Our target is a UvdE-family UV endonuclease from Paenibacillus.

Target sequence: MTLENDDKTFTAQETLAVCQNLGVPMVLDIHHQWVNNDGEKPWELWSDILKTWQGNLAQADATLDQPLPPKIHVSSPKSPTELRSHADGVEVAPLLAFLREIAPYTPALDVMIEAKSKDTALFDLMKDLSNFSEEGVKILSEASVEVLA

Starting minibinder: HLRIRFGYRVRVKVKSAGAIRRQFRAALRRARRRFPLSAPPRIVDVRVEPARGDPDGGWWVDFYVLIIPP

Here is the predicted structure of the unmutated complex.
Amino acid sequence: MTLENDDKTFTAQETLAVCQNLGVPMVLDIHHQWVNNDGEKPWELWSDILKTWQGNLAQADATLDQPLPPKIHVSSPKSPTELRSHADGVEVAPLLAFLREIAPYTPALDVMIEAKSKDTALFDLMKDLSNFSEEGVKILSEASVEVLA
Amino acid sequence: HLRIRFGYRVRVKVKSAGAIRRQFRAALRRARRRFPLSAPPRIVDVRVEPARGDPDGGWWVDFYVLIIPP
Repeated sequence: MTLENDDKTFTAQETLAVCQNLGVPMVLDIHHQWVNNDGEKPWELWSDILKTWQGNLAQADATLDQPLPPKIHVSSPKSPTELRSHADGVEVAPLLAFLREIAPYTPALDVMIEAKSKDTALFDLMKDLSNFSEEGVKILSEASVEVLA
Repeated sequence: HLRIRFGYRVRVKVKSAGAIRRQFRAALRRARRRFPLSAPPRIVDVRVEPARGDPDGGWWVDFYVLIIPP
């Protein structure tokens, strides 16, 4: 069981407090945090969010010999006037800014794309990420990357 | 260094083996069209969870895609 911050009612800070109190992992939704926040940048919460993935309930779902990695959800606003709707794809610049900030202390991360173009949005994002290969982004596969700390 | 695995999710109205299987086959067909001359990508993990808090209800199907090295 995990909890996720939403775009109207519970901010990322409020969701984190509940997750810490219940001992359940928090899924950070970057898009929801951008439109519904308490004035923080999303990476400012990340060390505490990461700790919620190290508790007993998170590890109950882990595979035999591997801890479960933290997971985030990623989307982009449909337009500047439709901030709470999801675009067909995902904008690389905001995602990469977040990834660079957390990279020094986060060894692994699962990123789940929530976009209307589904797998096409994922592979288009991978193409966009390849443009940063000389800027600390190493393409590991057609659906995985490494970001230098 | 931060190592990242990307996936994507789709919504299904009813949690059934048939509905999930159809989404899985559709995902494989799209991936194979995208990479017709390379080793085909494999969807190596599928997770299903209820769409909690969504007024339309339903279920999320999370697909993780992995390229198998030659």

Nothing here is measured in a lab: the structures and the effect of every change are computed predictions.

## Step 1: L2V/F6L

We begin on the binder's first strand. Leu2 touches the target's Leu99, Ile102 and Ala103, while Phe6 sits among hydrophobic target residues including Val111, Leu122, Leu129 and Val145.

In the prediction, L2V/F6L neither helps nor hurts binding. Val2 loses Leu99 and Ile102, and Leu6 loses Leu129 and Val145, but both keep their backbone hydrogen bonds and some packing, which may suffice. The starting design remains our incumbent, the best so far.

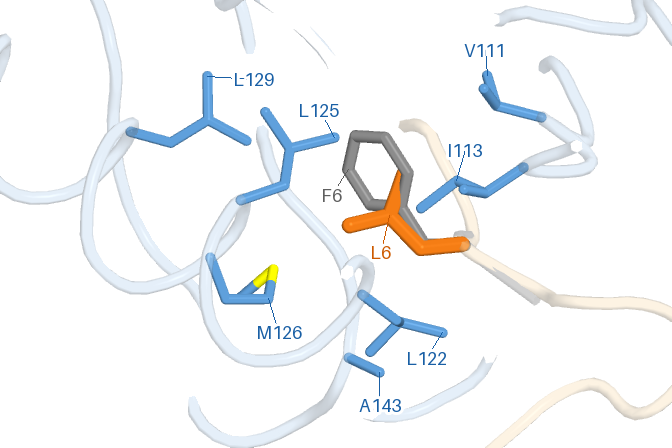
F6L near Val111, Leu122 and Leu129, with the old side chain gray, the new one orange and the target's residues blue. Each close-up shows one of several predicted models, with close polar atoms joined by dashes; the text follows the consensus of the predictions, so the two can differ.

## Step 2: F6V/R34Y

Now Phe6 changes together with Arg34, a binder helix residue that touches the target's Phe123 and forms a salt bridge with its Asp124.

The binder with F6V/R34Y is predicted to be comparable to the incumbent, which stays. Val6 still reaches the target's Leu122 and Met126, and Tyr34 keeps Phe123 while hydrogen-bonding to Asp124. Each plausibly preserves enough of the old role.

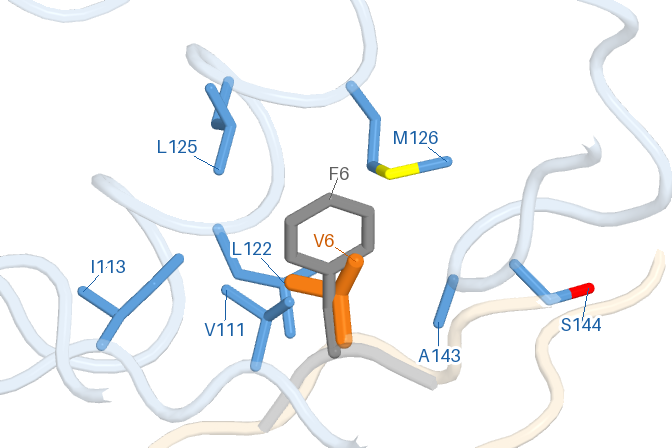
F6V among the target's Ile113, Leu122 and Met126.

## Step 3: R30G

On the same helix, Arg30 forms a salt bridge with the target's Asp119. Glycine removes that side chain altogether.

Predicted affinity for R30G is essentially unaltered, so we keep the arginine. Gly30 only grazes the target, while a bridge appears between binder Arg47 and target Asp110. The original bridge may contribute little, or the new one may compensate.

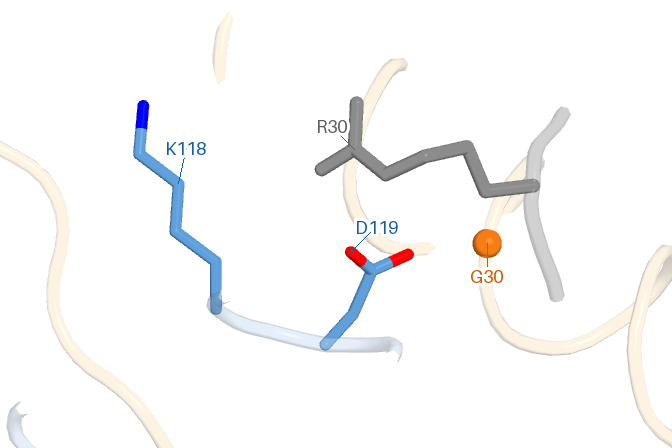
R30G beside the target's Lys118 and Asp119.

## Step 4: I4L/V65N

The binder's Ile4 rests against the target's Leu99, Val111 and Val145. Val65, on the binder's third strand, hardly reaches the target.

Relative to the incumbent, I4L/V65N is expected to bind about the same, and neither swap is kept. Leu4 retains those partners and adds the target's Leu109, while Asn65 stays peripheral. Presumably leucine supplies much the same hydrophobic bulk as isoleucine.

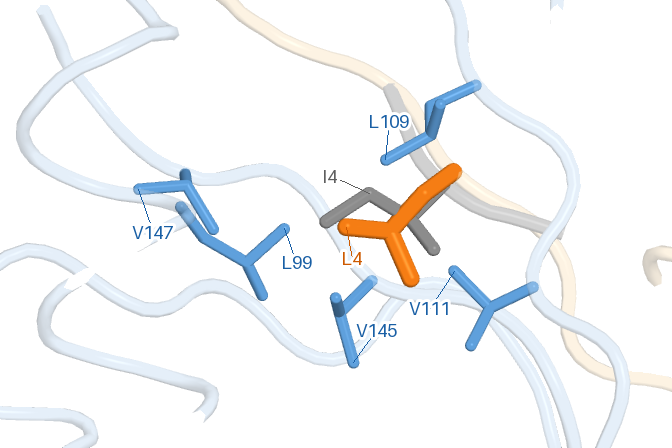
I4L among the target's Leu99, Leu109, Val111 and Val145.

## Step 5: F35W/R47K

Phe35, in a binder loop, lies against the target's Phe123 and Glu142. Arg47, on the binder's second strand, just brushes target Leu68.

As modelled, F35W/R47K looks like neither a better nor a worse binder, so the incumbent stands. Trp35 contacts the target's Lys127 instead, and Lys47 has no lasting partner. The loop may simply trade one modest contact for another.

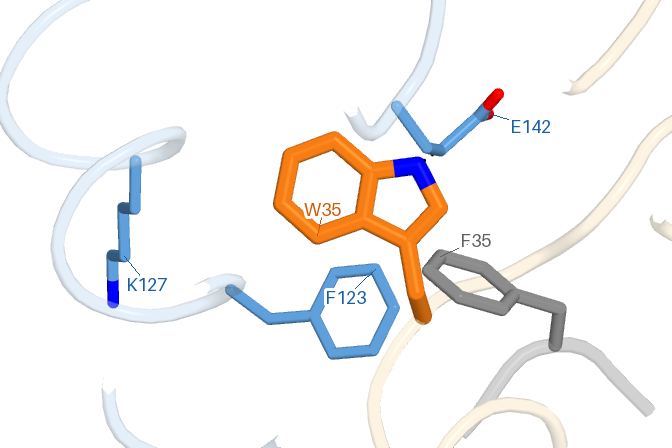
F35W near the target's Phe123, Lys127 and Glu142.

## Step 6: R34D

Next we reverse the charge of binder Arg34, the partner of the target's Phe123 and Asp124.

Computed binding is neither helped nor hurt by R34D, and the arginine stays. Asp34 makes no steady contact with the target, which suggests that this helix position carries little of the interface.

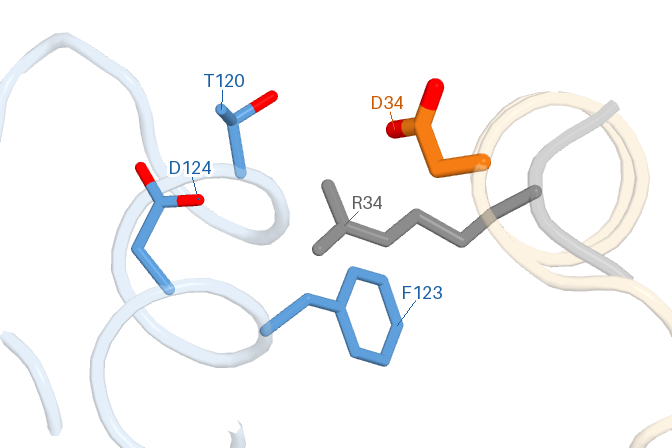
R34D near the target's Thr120, Phe123 and Asp124.

## Step 7: Y8R

Back on the binder's first strand, Tyr8 leans on the target's Lys118, Asp119 and Leu122.

The binder with Y8R is a far stronger predicted hit and becomes the incumbent. Arg8 forms a salt bridge with Asp119, and binder Asp45 forms one with target Lys71. Meanwhile, binder Arg9 loses its backbone hydrogen bond to target Ile113. The new charge pairs may explain the gain, though the shift at position 9 could also matter.

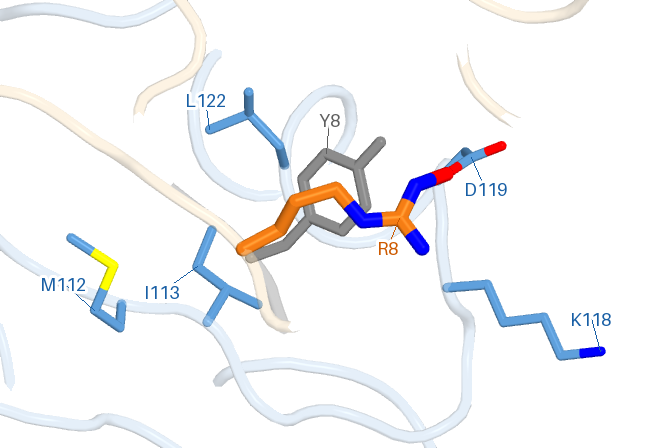
Y8R beside the target's Lys118, Asp119 and Leu122.

## Step 8: L2F

With Arg8 in place, we enlarge the binder's Leu2, which nestles among target residues including Leu99, Ile102, Ala103 and Leu109.

Predicted affinity for L2F is severely compromised, and we drop the swap. No reliable bound arrangement emerges, so we have no contacts to inspect. Since valine was tolerated earlier, a reasonable inference is that the ring is too bulky for this pocket.

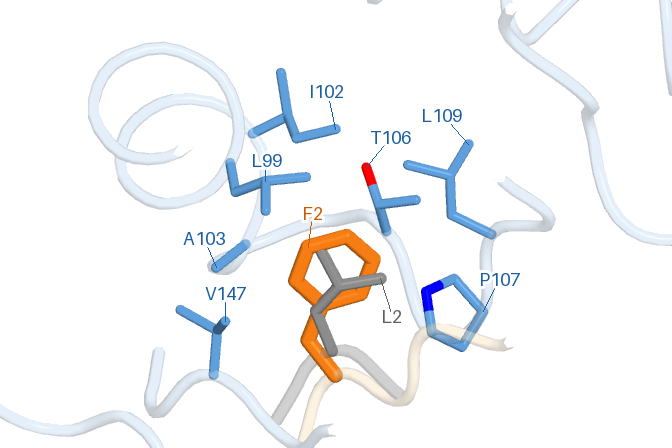
L2F with the target's Leu99, Ile102, Ala103 and Leu109.

## Step 9: I4V/G7A

Here we shorten binder Ile4, which touches the target's Leu99, Val111 and Val145. We also add a methyl group to Gly7, whose backbone hydrogen-bonds to target Val111 and Ile113.

Relative to the incumbent, I4V/G7A is expected to bind far worse and is discarded. Both positions keep their contacts, and binder Tyr64 loses target His73, which hardly explains so large a drop. Looser packing at 4 or crowding at 7 is possible, but this pair cannot separate them.

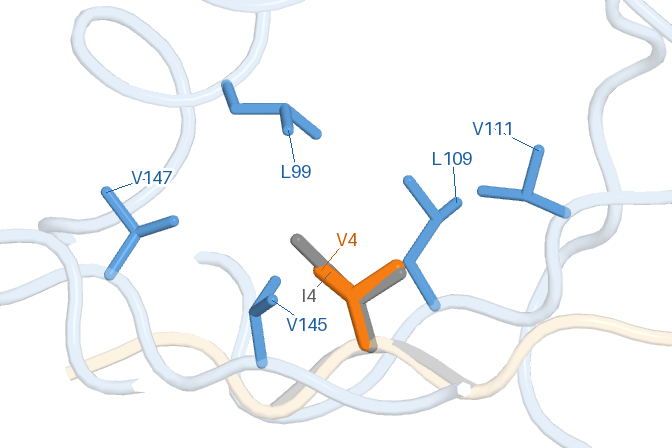
I4V among the target's Leu99, Val111 and Val145.

## Step 10: R9M

In the incumbent, Arg9 only skims the target's Ile113 and Glu114. Methionine offers a long side chain without the charge.

The R9M variant looks like a worse binder in the prediction, so Arg9 stays. Met9 restores the backbone bond to Ile113 and touches Glu114, but binder Phe6 loses Ile113 and binder Ile67 loses target Leu122. Perhaps a long hydrophobic chain is a poor neighbor for glutamate.

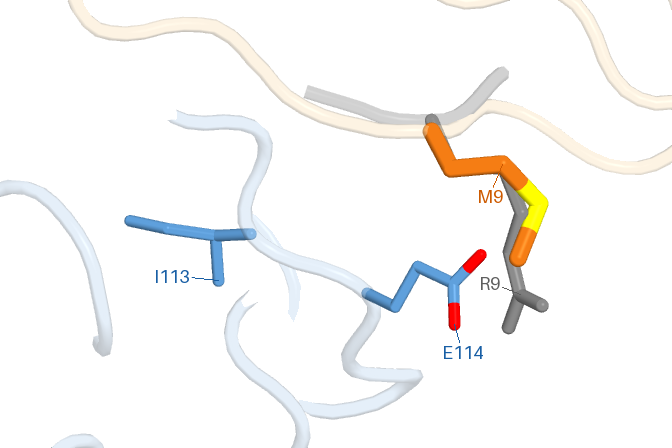
R9M beside the target's Ile113 and Glu114.

## Step 11: Y64I

On the binder's third strand, Tyr64 lies against the target's His73, Met112 and Glu114, and hydrogen-bonds to that glutamate.

Y64I hurts predicted binding badly and is set aside. The binder can no longer be placed with confidence. Isoleucine lacks both the flat ring and the hydroxyl, so it probably cannot serve this partly hydrophobic, partly polar patch.

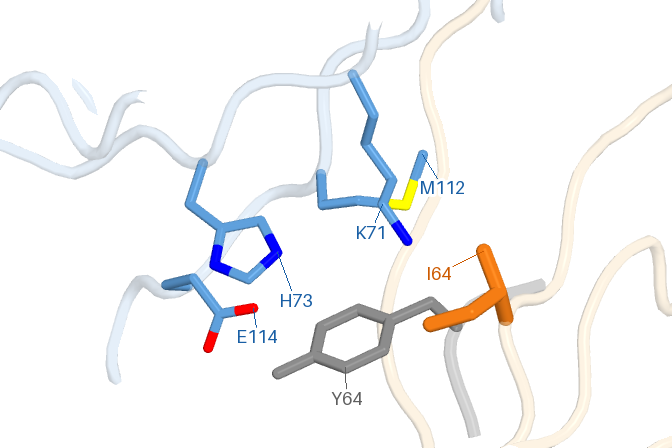
Y64I with the target's His73, Met112 and Glu114.

## Step 12: R47V

The binder's Arg47 now forms a salt bridge with the target's Glu4, but also sits near its positively charged Lys71.

The binder with R47V is a weaker predicted hit than the incumbent, so we retain arginine. Val47 finds no stable target contact. Losing the bridge apparently costs more than relieving the repulsion gains.

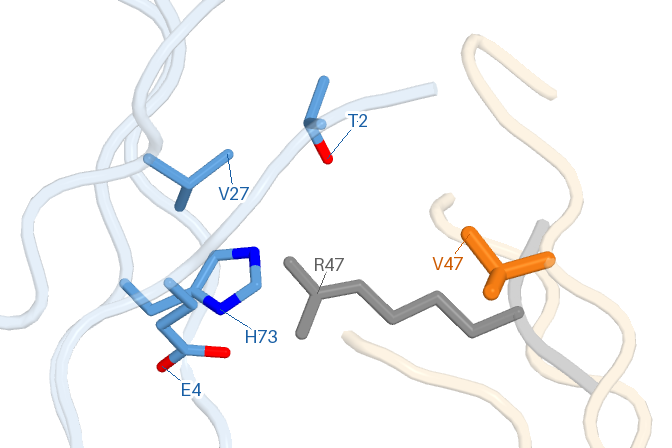
R47V near the target's Glu4, Val27 and His73.

## Step 13: R9L

We return to binder Arg9 and its glancing contact with the target's Ile113 and Glu114, this time with leucine.

Computed affinity for R9L is heavily compromised, and the incumbent holds. Like methionine, Leu9 bonds to the Ile113 backbone and touches Glu114, but now binder Tyr64 loses its hydrogen bond to Glu114. A bulky hydrophobic group may disturb that glutamate's polar surroundings.

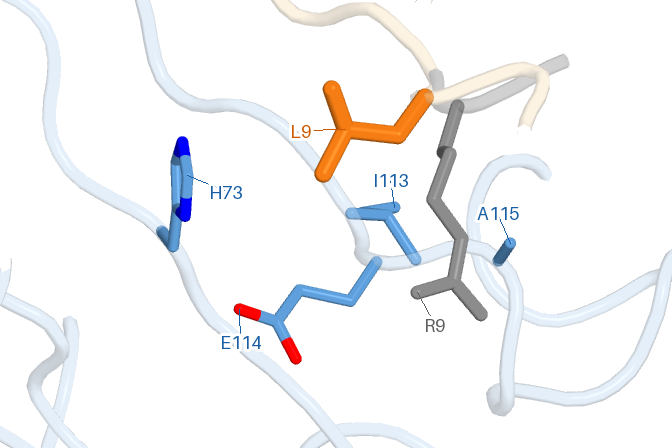
R9L near the target's His73, Ile113 and Glu114.

## Step 14: P69V

Near the binder's C-terminus, the loop residue Pro69 touches the target's Ser141.

Relative to the incumbent, P69V is predicted to bind about the same, and it is not carried forward. Val69 touches the target's Glu142 instead, suggesting a permissive edge of the interface.

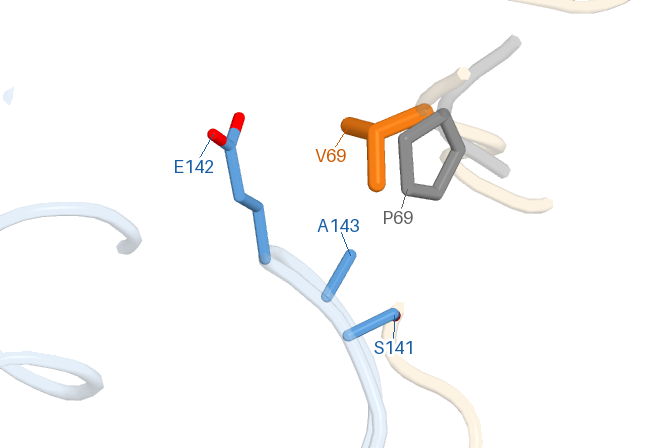
P69V beside the target's Ser141 and Glu142.

## Step 15: G7I

Now binder Gly7 changes alone. Its contacts are backbone hydrogen bonds to the target's Val111 and Ile113.

As modelled, G7I looks like a far worse binder than the incumbent, and glycine stays. The prediction yields no trustworthy complex. There may be little room for a side chain where these strands pair, which would also fit the result for I4V/G7A.

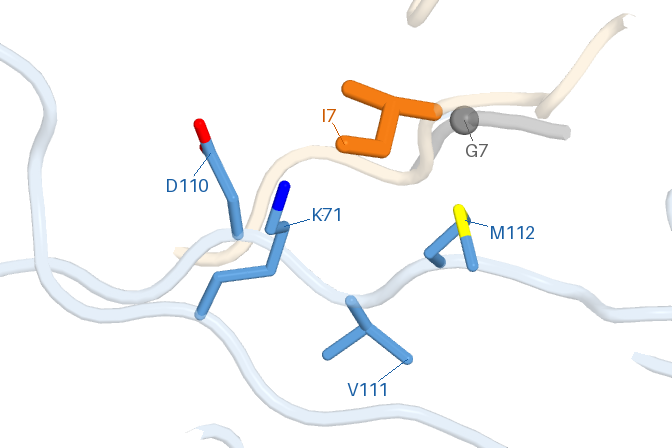
G7I with the target's Asp110, Val111 and Met112.

## Step 16: R8H/R9T

Here neighboring binder residues change together: Arg8, which bridges to the target's Asp119, and Arg9, which scarcely meets its Ile113 and Glu114.

R8H/R9T helps predicted binding greatly, giving us a new incumbent. His8 rests against target Lys118 and Asp119, and binder Arg30 bridges to Asp119. Thr9 makes the backbone bond to Ile113 and touches Glu114.

Methionine and leucine made those contacts too, so the contacts alone are no explanation. Small, polar and comfortable in strands, threonine may make them at less cost, although this step cannot divide the credit between the swaps.

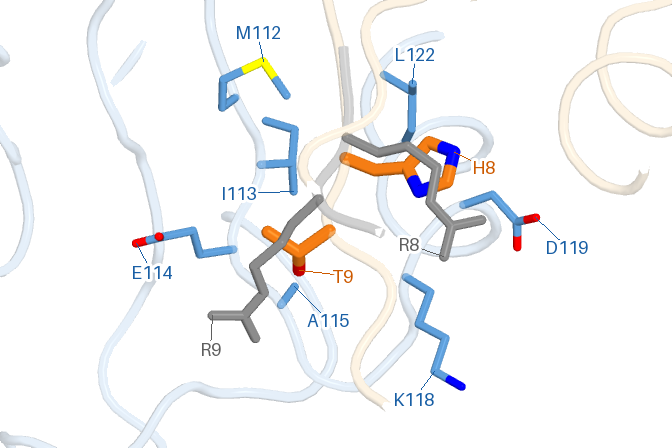
R8H/R9T beside the target's Ile113, Glu114, Lys118 and Asp119.

## Step 17: F35I/P69A

In this incumbent, Phe35 reaches the target's Asp119, Leu122, Phe123, Glu142 and Ala143. Binder Pro69 only brushes target Ser141 and Ser144.

The binder with F35I/P69A is a far weaker predicted hit, and we keep neither swap. Ile35 retains just Phe123 and Glu142, Ala69 has no steady partner, and binder Leu37 loses its backbone hydrogen bond to Glu142. Since tryptophan at 35 and valine at 69 were tolerated, the missing ring is the likelier cause, though it is not tested alone.

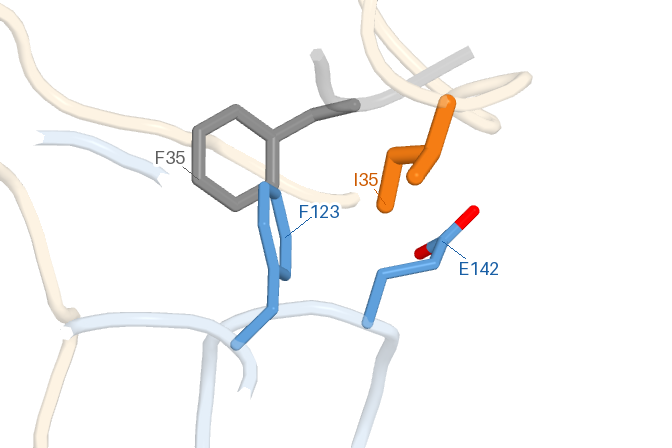
F35I near the target's Phe123 and Glu142, with the old binder laid onto the new pose.

## Step 18: H8Y

The binder's His8 touches the target's Lys118 and Asp119. This swap returns it to tyrosine, now beside Thr9.

Predicted affinity for H8Y is improved, and we keep it. Tyr8 holds both contacts and adds the target's Leu122, probably because its larger ring reaches that hydrophobic surface.

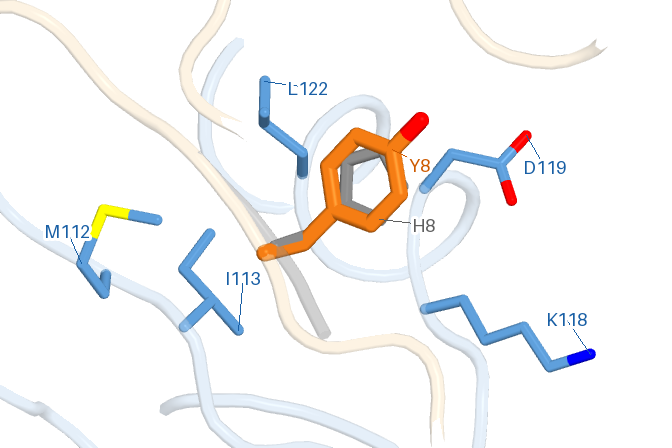
H8Y beside the target's Lys118, Asp119 and Leu122.

## What the predictions favor

The best design overall is the one from step 18: HLRIRFGYTVRVKVKSAGAIRRQFRAALRRARRRFPLSAPPRIVDVRVEPARGDPDGGWWVDFYVLIIPP

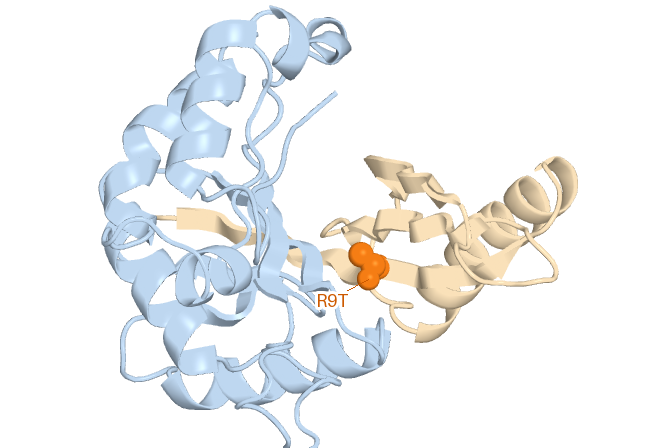
The whole final complex, with the target pale blue, the binder pale orange and the changed side chain, R9T, as orange spheres.

Position 8 has come full circle, so only R9T separates this design from the start. That isolates its effect: this swap alone gives far better predicted binding.

The predictions favor a binder whose first strand pairs with the target's backbone on both sides, along Pro107 to Ile113 and Ala143 to Val147. That strand wants hydrophobic side chains at 2, 4 and 6: leucine or valine rather than phenylalanine at 2, isoleucine or leucine at 4, and phenylalanine or a smaller hydrophobic residue at 6. Glycine is favored at 7, and threonine at 9, where methionine and leucine are best avoided. At 8, arginine beats tyrosine beside Arg9, but the best combination tried is Tyr8 with Thr9.

Beyond that strand, the predictions favor binder Tyr64 against the target's His73, Met112 and Glu114, a positive residue at 47 near target Glu4, and probably an aromatic ring at 35 beside target Phe123. Binder positions 30, 34 and 69 look forgiving when changed alone. The main things to avoid are added bulk at 2 or 7, large hydrophobic side chains at 9, and trading the tyrosine at 64 for an aliphatic residue like isoleucine.